Q: The target is a DUF493 domain-containing protein from Chloroflexota: MTEVDKSELRYPIVFPIKVIGLDEPDFEDFAVEIVRRHVPELLEENILSRLSSGEKYRSVSFQFIAESRAQVDELYAELTSHKRVLMIL

The starting design is an antibody Fv: VH: QVQLVQSGAEVKKPGASVKVSCKASGYVFHLQLMHWVRQAPGQGLEWMGRIMAYKGETKYAPRLQDRVTMTRDTSTSTVYMELSSLRSEDTAVYYCARSRFFEDDPPISIDYWGQGTTVTVSS VL: DVVMTQSPLSLPVTLGQPASISCKSSQSEVVRWGDNNLNWFQQRPGQSPRRLIYKASTRASGVPDRFSGSGSGTDFTLKISRVEAEDVGVYYCMQNLQLPFTFGQGTRLEIK

The predicted pose of the binder on its target:
């Protein structure tokens, strides 16, 4: 999804996003809290947390209905403002 | 609460087709997969395929791929399974079953099942 | 296709006694993520299957704690610590490592 020009998407759409950081005790909760501020209807079943290869990194995957480009842009801006967020896919 | 409600029993002749419906509620329909699994009388379970509700993208069991078609109607949160060129060995209970889906992750297991639809194929 | 082999296929059990069902996979269910892609379903007479266990050992919501799963790689076990009358039915293991999903042959649990 990060490789797609978001301005060309026709909203509403199913939007997948994967937030990656170091596997720290509260990283999942940290990522979930940020995403819920932008997607308040996010359900637990639409969140998947996994350790990456080598058990150093945690990947938190989300799928949700994105209603607009502004929503997606604001979510990305907040996620990338945090040093704990190493990569967004 | 997740509910999967299927259409009623069907009796068909060999060579006909059957189309079974599965209406979903209690979750965001677009975000998940729907599988179809069948069970012949006194037999075990056979996975038939799955459809991605959002894109309509399908994957079918190789054994059935020439005869099965899965579609969905997002406006009614309903998935359909159509099996053509019916044979007596297609007599079974047909289940729809849901799984969670995350793009670029390994397949996730089935978590909810419909009530089943009996299809009888007899000459 | 991954072949799932259950044993025993028929399991008569006295009420209140433990029961154990084995499932063997033709290939490892552990992937690079460390998860076991092995599930257990219960099918009571005349009912659709219901999920009991996923990821080999995680109990699904609403499943009594007398059900437990264990195992890794290719060998997996479902245990019922004390069998109750409502546990009568057929138990299936299923792999979700890859499509097509494949099921064991089923184990019929009966009260003797």
């Amino acid at each position: 999804m990060t490789e797609v020009d978001k301005s060309e998407l026709r909203y509403p759409i199913v939007f997948p996003i994967k937030v990656i950081g170091l596997d720290e005790p509260d990283f999942e909760d940290f990522a979930v809290e940020i995403v819920r501020r932008h997607v308040p209807e996010l359900l637990e079943e639409n969140i998947l947390s996994r350790l990456s290869s080598g058990e150093k990194y945690r990947s938190v995957s989300f799928q949700f209905i994105a209603e607009s480009r502004a929503q997606v842009d604001e979510l990305y801006a907040e996620l990338t403002s945090h040093k704990r967020v190493l990569m967004i896919l | 609460q997740v509910q999967l409600v299927q259409s009623g029993a069907e009796v068909k002749k060999p060579g006909a087709s059957v189309k079974v419906s599965c209406k979903a509620s209690g979750y965001v329909f677009h975000l998940q997969l729907m599988h179809w699994v069948r069970q012949a009388p006194g037999q075990g379970l056979e996975w038939m395929g799955r459809i991605m509700a959002y894109k309509g993208e399908t994957k079918y069991a190789p054994r059935l791929q020439d005869r099965v078609t899965m579609t969905r109607d997002t406006s009614t949160s309903t998935v359909y399974m159509e099996l053509s060129s019916l044979r007596s060995e297609d007599t079974a209970v047909y289940y729809c079953a849901r799984s969670r889906f995350f793009e670029d992750d390994p397949p996730i297991s089935i978590d909810y099942w419909g009530q089943g639809t009996t299809v009888t194929v007899s000459s | 296709d991954v072949v799932m082999t259950q044993s025993p296929l028929s399991l008569p059990v006295t009420l209140g006694q433990p029961a154990s069902i084995s499932c063997k996979s033709s290939q490892s269910e552990v992937v690079r993520w460390g998860d076991n892609n092995l599930n257990w379903f219960q099918q009571r007479p005349g009912q659709s299957p219901r999920r009991l266990i996923y990821k080999a050992s995680t109990r699904a919501s609403g499943v009594p704690d007398r059900f437990s799963g264990s195992g890794s790689g290719t060998d997996f076990t479902l245990k019922i610590s004390r069998v109750e009358a409502e546990d009568v039915g057929v138990y299936y293991c299923m792999q979700n490592l890859q499509l097509p999903f494949t099921f064991g042959q089923g184990t019929r649990l009966e009260i003797k």

How does it sit?

A: It lies across the target's strands. Numbering each chain sequentially, heavy-chain Leu31 rests on target Val14 and Gln63 through Ile65, while heavy-chain Phe102 covers target Asn46 through Leu48 and Ser61. Salt bridges join heavy-chain Arg98 to target Glu45, and heavy-chain Asp105 to target Lys18 and Arg50. Light-chain Trp33 lies along target Arg50 through Ser52. All structures and binding effects here are computed, not measured.

Q: Good or bad for binding: heavy-chain leucine 31 to valine with glutamate 103 to aspartate?

A: Very bad, by prediction. Both side chains shorten, which may pull Leu31's replacement away from the target's Val14 patch and Glu103's from target Pro16. The variant cannot be placed reliably, and neither substitution can be blamed alone.

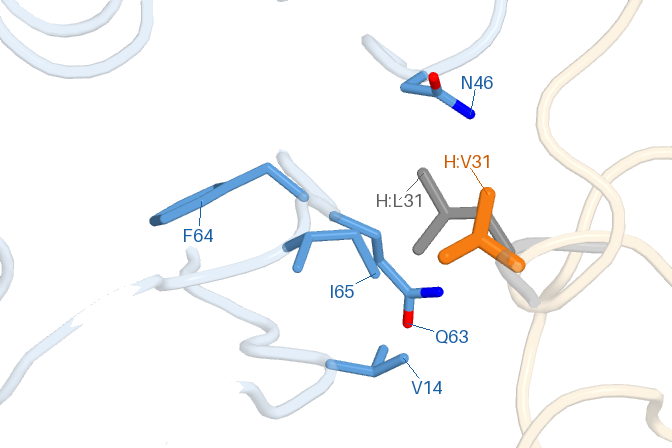
Heavy-chain leucine 31 (gray) to valine (orange), overlaid on the earlier pose, with target residues including Val14, Gln63 and Ile65 in blue. These views use one predicted model apiece and draw its polar contacts as dashes; the text goes by what most predictions agree on, which may be fewer bonds.

Q: Is heavy-chain proline 106 to serine an upgrade?

A: No, a large predicted downgrade. Proline leans on target Arg50 and restricts the backbone, so serine may loosen the binding loop, though its own contacts are uncertain.

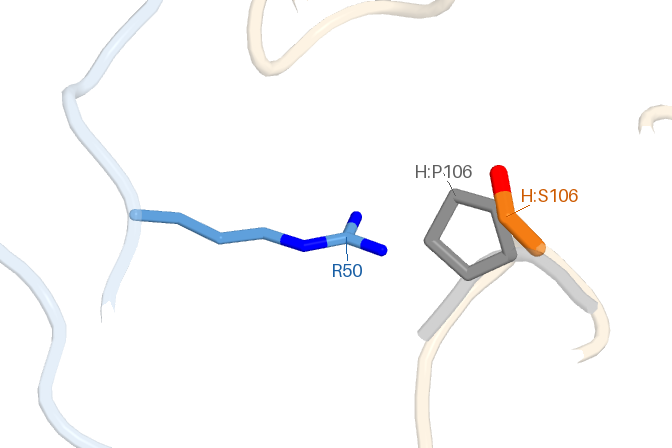
Heavy-chain proline 106 to serine, beside target Arg50.

Q: Rank heavy-chain phenylalanine 102 to serine against the running best: which is predicted to bind more strongly?

A: The running best, still the starting design, is predicted far stronger. No dependable pose emerges for the variant, but small, polar serine presumably cannot cover the surface that the ring spans around target Ile47 and Leu48.

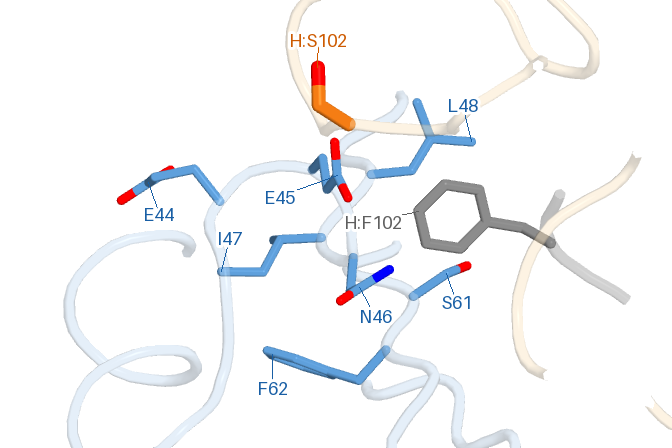
Heavy-chain phenylalanine 102 to serine, overlaid on the earlier pose near target Asn46, Ile47, Leu48 and Ser61.

Q: Does heavy-chain phenylalanine 102 to leucine weaken or strengthen modelled binding?

A: It sharply weakens predicted binding, leaving the pose uncertain. Leucine is still hydrophobic, which suggests that this patch also needs the ring's breadth or flat shape.

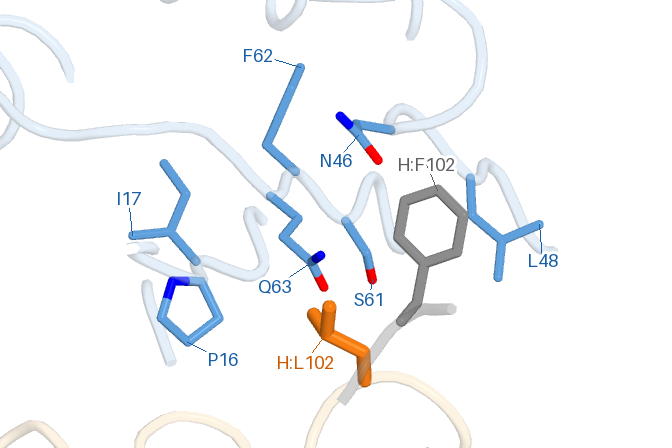
Heavy-chain phenylalanine 102 to leucine, near target Asn46, Leu48, Ser61 and Gln63.

Q: Rate heavy-chain glutamine 32 to phenylalanine with aspartate 105 to glutamate: helps, hurts, or neutral?

A: It helps greatly in the predictions and becomes the running best. Heavy-chain Phe32 lies against target Glu45, where glutamine made a hydrogen bond. Heavy-chain Glu105 keeps the salt bridges to target Lys18 and Arg50, drops a hydrogen bond to Ser61 and adds packing against Arg50. Both larger side chains may bury more surface, but their shares cannot be separated.

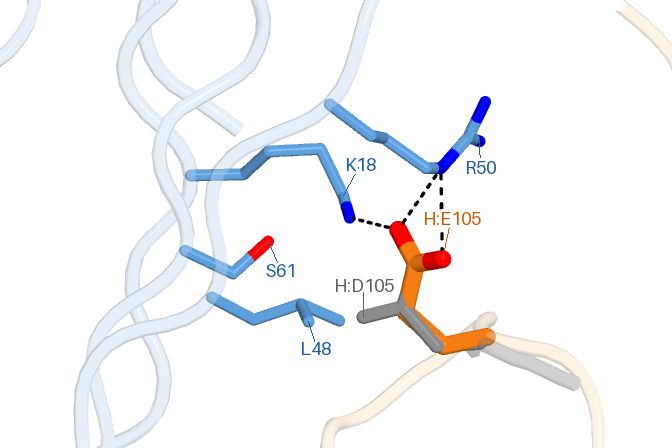
Heavy-chain aspartate 105 to glutamate, with target Lys18, Leu48, Arg50 and Ser61.

Q: Is heavy-chain arginine 100 to glutamate with phenylalanine 102 to aspartate good or bad?

A: Very bad, as modelled. Heavy-chain Arg100 had hydrogen-bonded to the backbone of target Glu45 and Ile47. The new arrangement is unresolved, but losing the ring and adding acids near target Glu45 could both cost packing and cause repulsion.

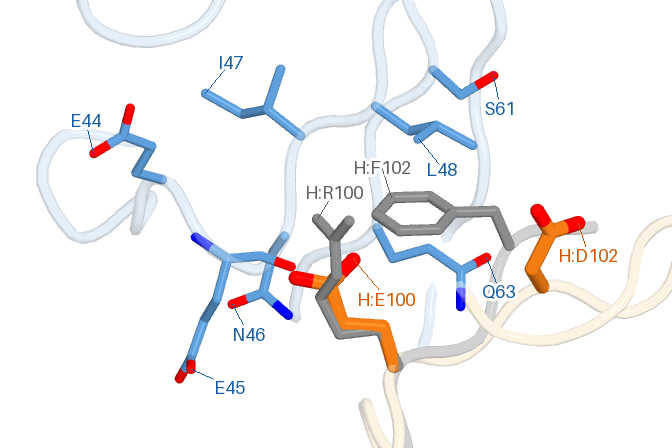
Heavy-chain arginine 100 to glutamate and phenylalanine 102 to aspartate, overlaid on the earlier pose near target Glu45, Ile47 and Leu48.

Q: Are heavy-chain histidine 30 to leucine, phenylalanine 102 to methionine and glutamate 105 to leucine an upgrade together?

A: No, a steep computed downgrade, without a trustworthy pose. The histidine only grazed target Val14 and Ile65. Methionine lacks the ring, and leucine at 105 cannot form salt bridges with target Lys18 and Arg50, so either loss could matter.

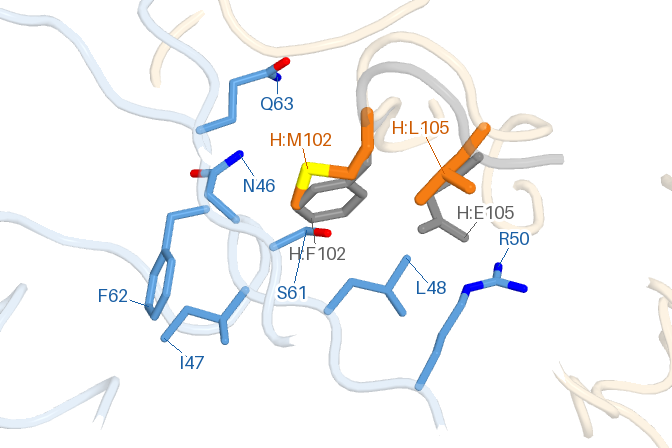
Heavy-chain phenylalanine 102 to methionine and glutamate 105 to leucine, near target Leu48, Arg50 and Ser61.

Q: How does heavy-chain leucine 31 to tyrosine, with tyrosine 54 to phenylalanine and arginine 100 to tyrosine, rank against the running best?

A: The running best is expected to bind far more strongly. Tyrosine might crowd leucine's site near target Val14, or fail to replace arginine's bonds to the target backbone. Heavy-chain position 54, by target Ile13 and Val14, loses its hydroxyl. With placement uncertain, the cause stays open.

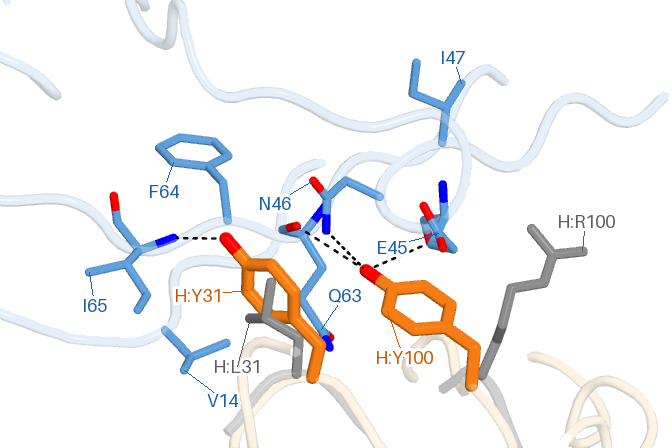
Heavy-chain leucine 31 and arginine 100 to tyrosine, near target Val14, Glu45, Ile47 and Gln63.

Q: Does heavy-chain histidine 30 to leucine alone weaken or strengthen computed binding?

A: It strengthens predicted binding and is carried forward. Leucine settles against target Val14 and Ile65, which histidine merely brushed, plausibly a better hydrophobic match. That points to the other substitutions as the trouble when it appeared before.

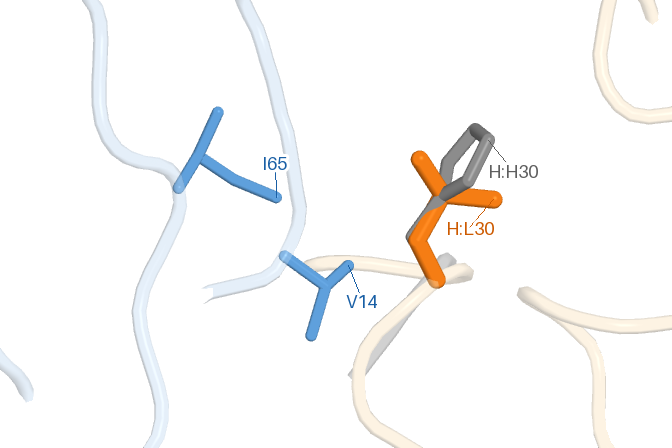
Heavy-chain histidine 30 to leucine, with target Val14 and Ile65.

Q: How would you rate heavy-chain phenylalanine 32 to histidine, tyrosine 54 to isoleucine and isoleucine 108 to phenylalanine?

A: The combination hurts modelled binding badly. Yet histidine adds a hydrogen bond to target Glu45, isoleucine still meets target Val14, and phenylalanine makes fuller contact with target Leu48. Heavy-chain Phe102 loses touch with target Phe62, but the contacts hardly explain so large a drop.

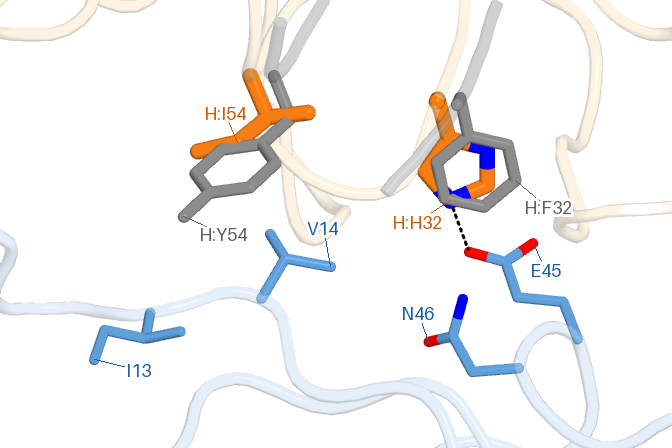
Heavy-chain phenylalanine 32 to histidine and tyrosine 54 to isoleucine, near target Ile13, Val14 and Glu45.

Q: Good or bad: heavy-chain isoleucine 108 to glutamine?

A: Neither, by prediction, so the running best stands. Glutamine meets target Leu48 more fully, but heavy-chain Asp111 now sits near the similarly charged target Glu45, perhaps offsetting that.

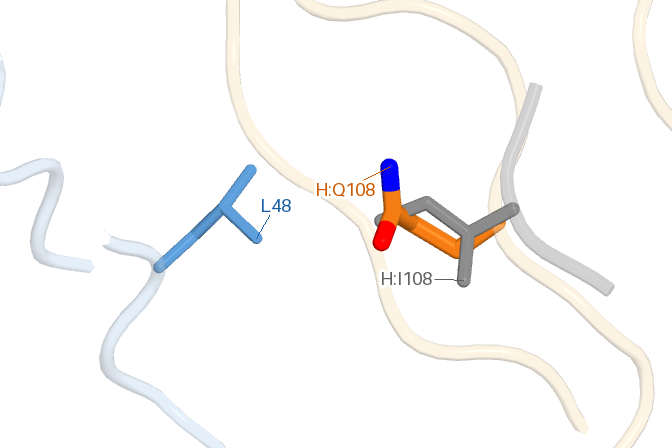
Heavy-chain isoleucine 108 to glutamine, beside target Leu48.

Q: Is it an upgrade to combine heavy-chain methionine 52 to tyrosine, phenylalanine 101 to tyrosine and isoleucine 108 to glutamine?

A: Yes, a predicted upgrade, and the new running best. Heavy-chain Tyr52 skims target Val14 and Gln63, whereas methionine had no lasting contact. Heavy-chain Tyr101 retains its backbone hydrogen bond to target Gln63, and position 108 still only grazes target Leu48. These small differences do not clearly explain the gain.

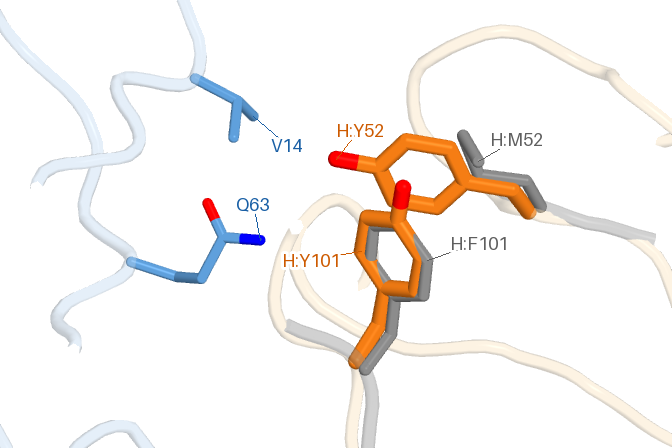
Heavy-chain methionine 52 and phenylalanine 101 to tyrosine, with target Val14 and Gln63.

Q: Which is expected to bind more strongly, the running best or heavy-chain tyrosine 101 to histidine with light-chain tryptophan 33 to phenylalanine?

A: Neither; they look equivalent in the predictions. Histidine keeps the bond to target Gln63, which uses the binder's backbone. Phenylalanine gives up tryptophan's contacts with target Arg50 through Ser52, suggesting that they contribute little.

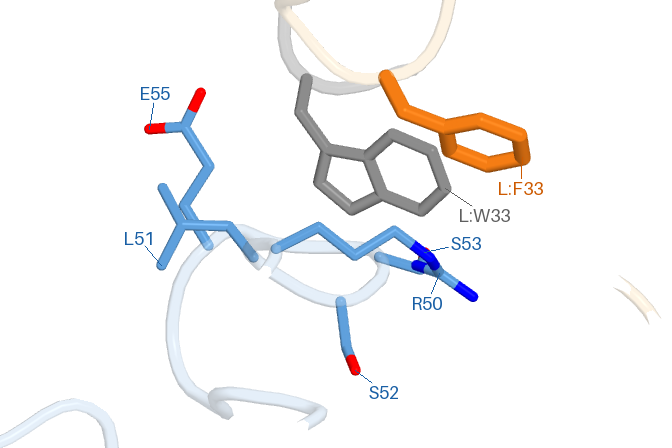
Light-chain tryptophan 33 to phenylalanine, near target Arg50, Leu51 and Ser52.

Q: Does heavy-chain arginine 98 to glutamate with tyrosine 101 to tryptophan weaken or strengthen predicted binding?

A: It greatly weakens computed binding. The salt bridge to target Glu45 disappears, as does heavy-chain Phe32's packing there, while tryptophan preserves the backbone bond to target Gln63. Charge reversal is a plausible cause, though it is not isolated.

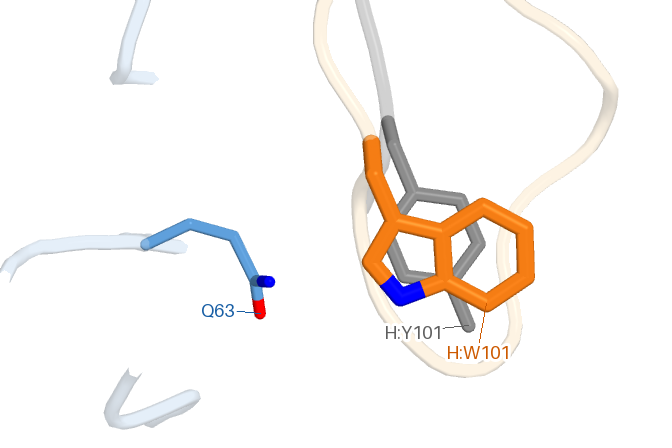
Heavy-chain tyrosine 101 to tryptophan, beside target Gln63.

Q: Helps, hurts, or neutral: heavy-chain phenylalanine 102 to valine?

A: It is predicted to hurt severely. Of the ring's contacts with target Asn46, Ile47, Leu48, Ser61 and Gln63, valine keeps only Leu48, apparently too short to span the strands.

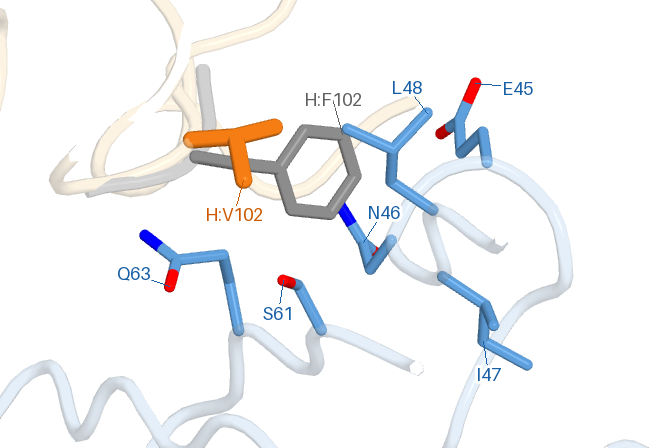
Heavy-chain phenylalanine 102 to valine, near target Asn46, Leu48 and Gln63.

Q: Is light-chain tryptophan 33 to methionine good or bad for binding?

A: Neither, as modelled. Packing along target Arg50 through Ser52 and a hydrogen bond to the Leu51 backbone both vanish, so these contacts seem dispensable.

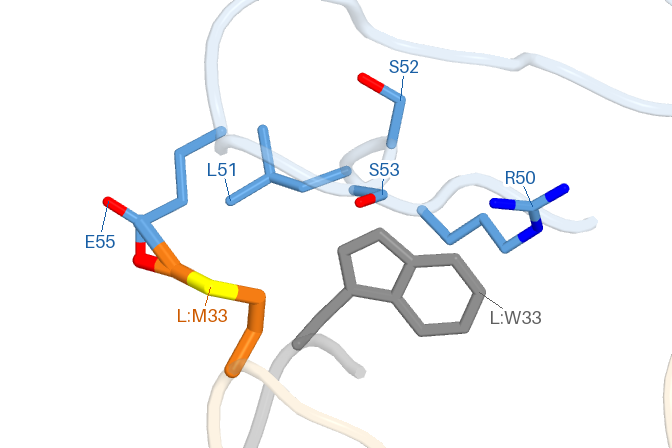
Light-chain tryptophan 33 to methionine, near target Arg50, Leu51 and Ser52.

Q: Are heavy-chain valine 28 to isoleucine and arginine 100 to proline, plus light-chain tryptophan 33 to phenylalanine, an upgrade?

A: No, more of a predicted sidegrade, and it is not carried forward. Isoleucine still touches target Ile65, and phenylalanine shifts to target Ser53. Proline forfeits arginine's bonds to the target backbone, and heavy-chain Tyr101 loses its bond to target Gln63. Proline's rigidity might compensate, but the contacts do not account for the tie.

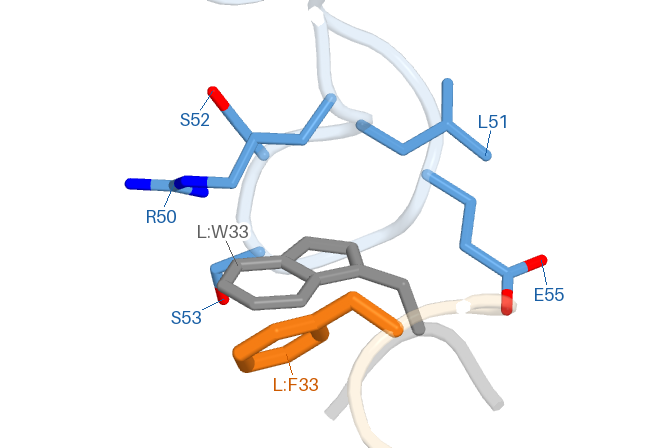
Light-chain tryptophan 33 to phenylalanine, near target Arg50 through Ser53.

Q: Rank heavy-chain phenylalanine 102 to aspartate against the running best.

A: The running best is predicted to bind far more strongly. Aspartate touches target Leu48 and hydrogen-bonds to Gln63, but abandons Asn46, Ile47 and Ser61. A polar bond seems a poor exchange for broad packing.

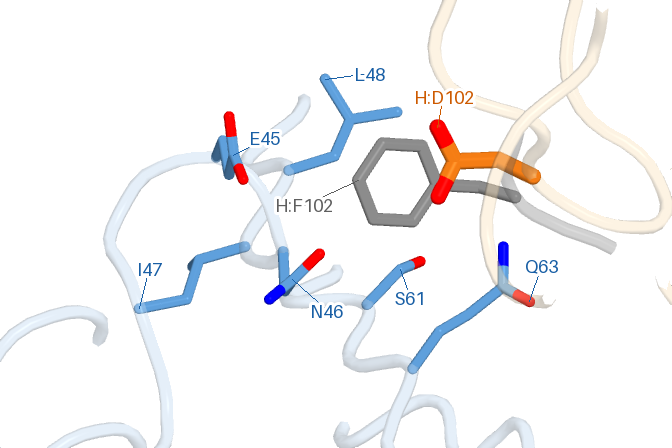
Heavy-chain phenylalanine 102 to aspartate, near target Leu48, Ser61 and Gln63.

Q: Which design ranks highest overall?

A: The variant carrying heavy-chain Leu30, Phe32, Tyr52, Tyr101, Glu105 and Gln108, predicted to bind far better than the start: VH: QVQLVQSGAEVKKPGASVKVSCKASGYVFLLFLMHWVRQAPGQGLEWMGRIYAYKGETKYAPRLQDRVTMTRDTSTSTVYMELSSLRSEDTAVYYCARSRYFEDEPPQSIDYWGQGTTVTVSS VL: DVVMTQSPLSLPVTLGQPASISCKSSQSEVVRWGDNNLNWFQQRPGQSPRRLIYKASTRASGVPDRFSGSGSGTDFTLKISRVEAEDVGVYYCMQNLQLPFTFGQGTRLEIK

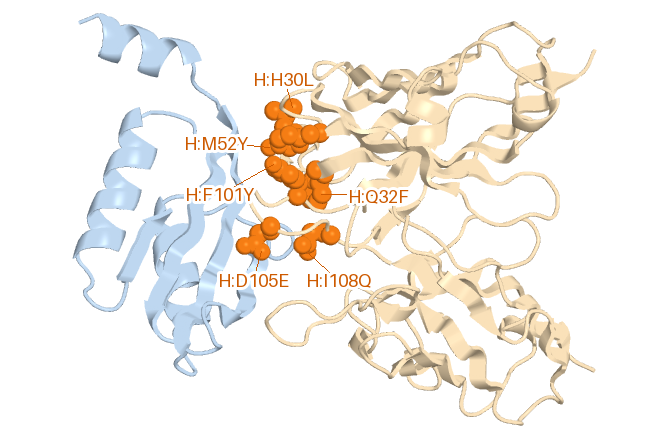
The whole final complex, target pale blue and binder pale orange, with side chains that differ from the start as orange spheres.

Q: What does this target want from a binder?

A: The predictions favor phenylalanine at heavy-chain 102, spanning the strands around target Leu48 and Ser61, with proline at heavy-chain 106 and leucine at heavy-chain 30 near target Ile65. Single substitutions support each of these.

Combined substitutions suggest, less firmly, keeping heavy-chain Leu31 and Phe32 for packing and matching the target's charges: heavy-chain Arg98 opposite target Glu45, and heavy-chain Glu105 opposite target Lys18 and Arg50. Light-chain 33 looks tolerant, and heavy-chain 101 accepts some change. The predictions disfavor smaller or polar replacements for heavy-chain Phe102, serine in place of Pro106, and probably acids facing target Glu45.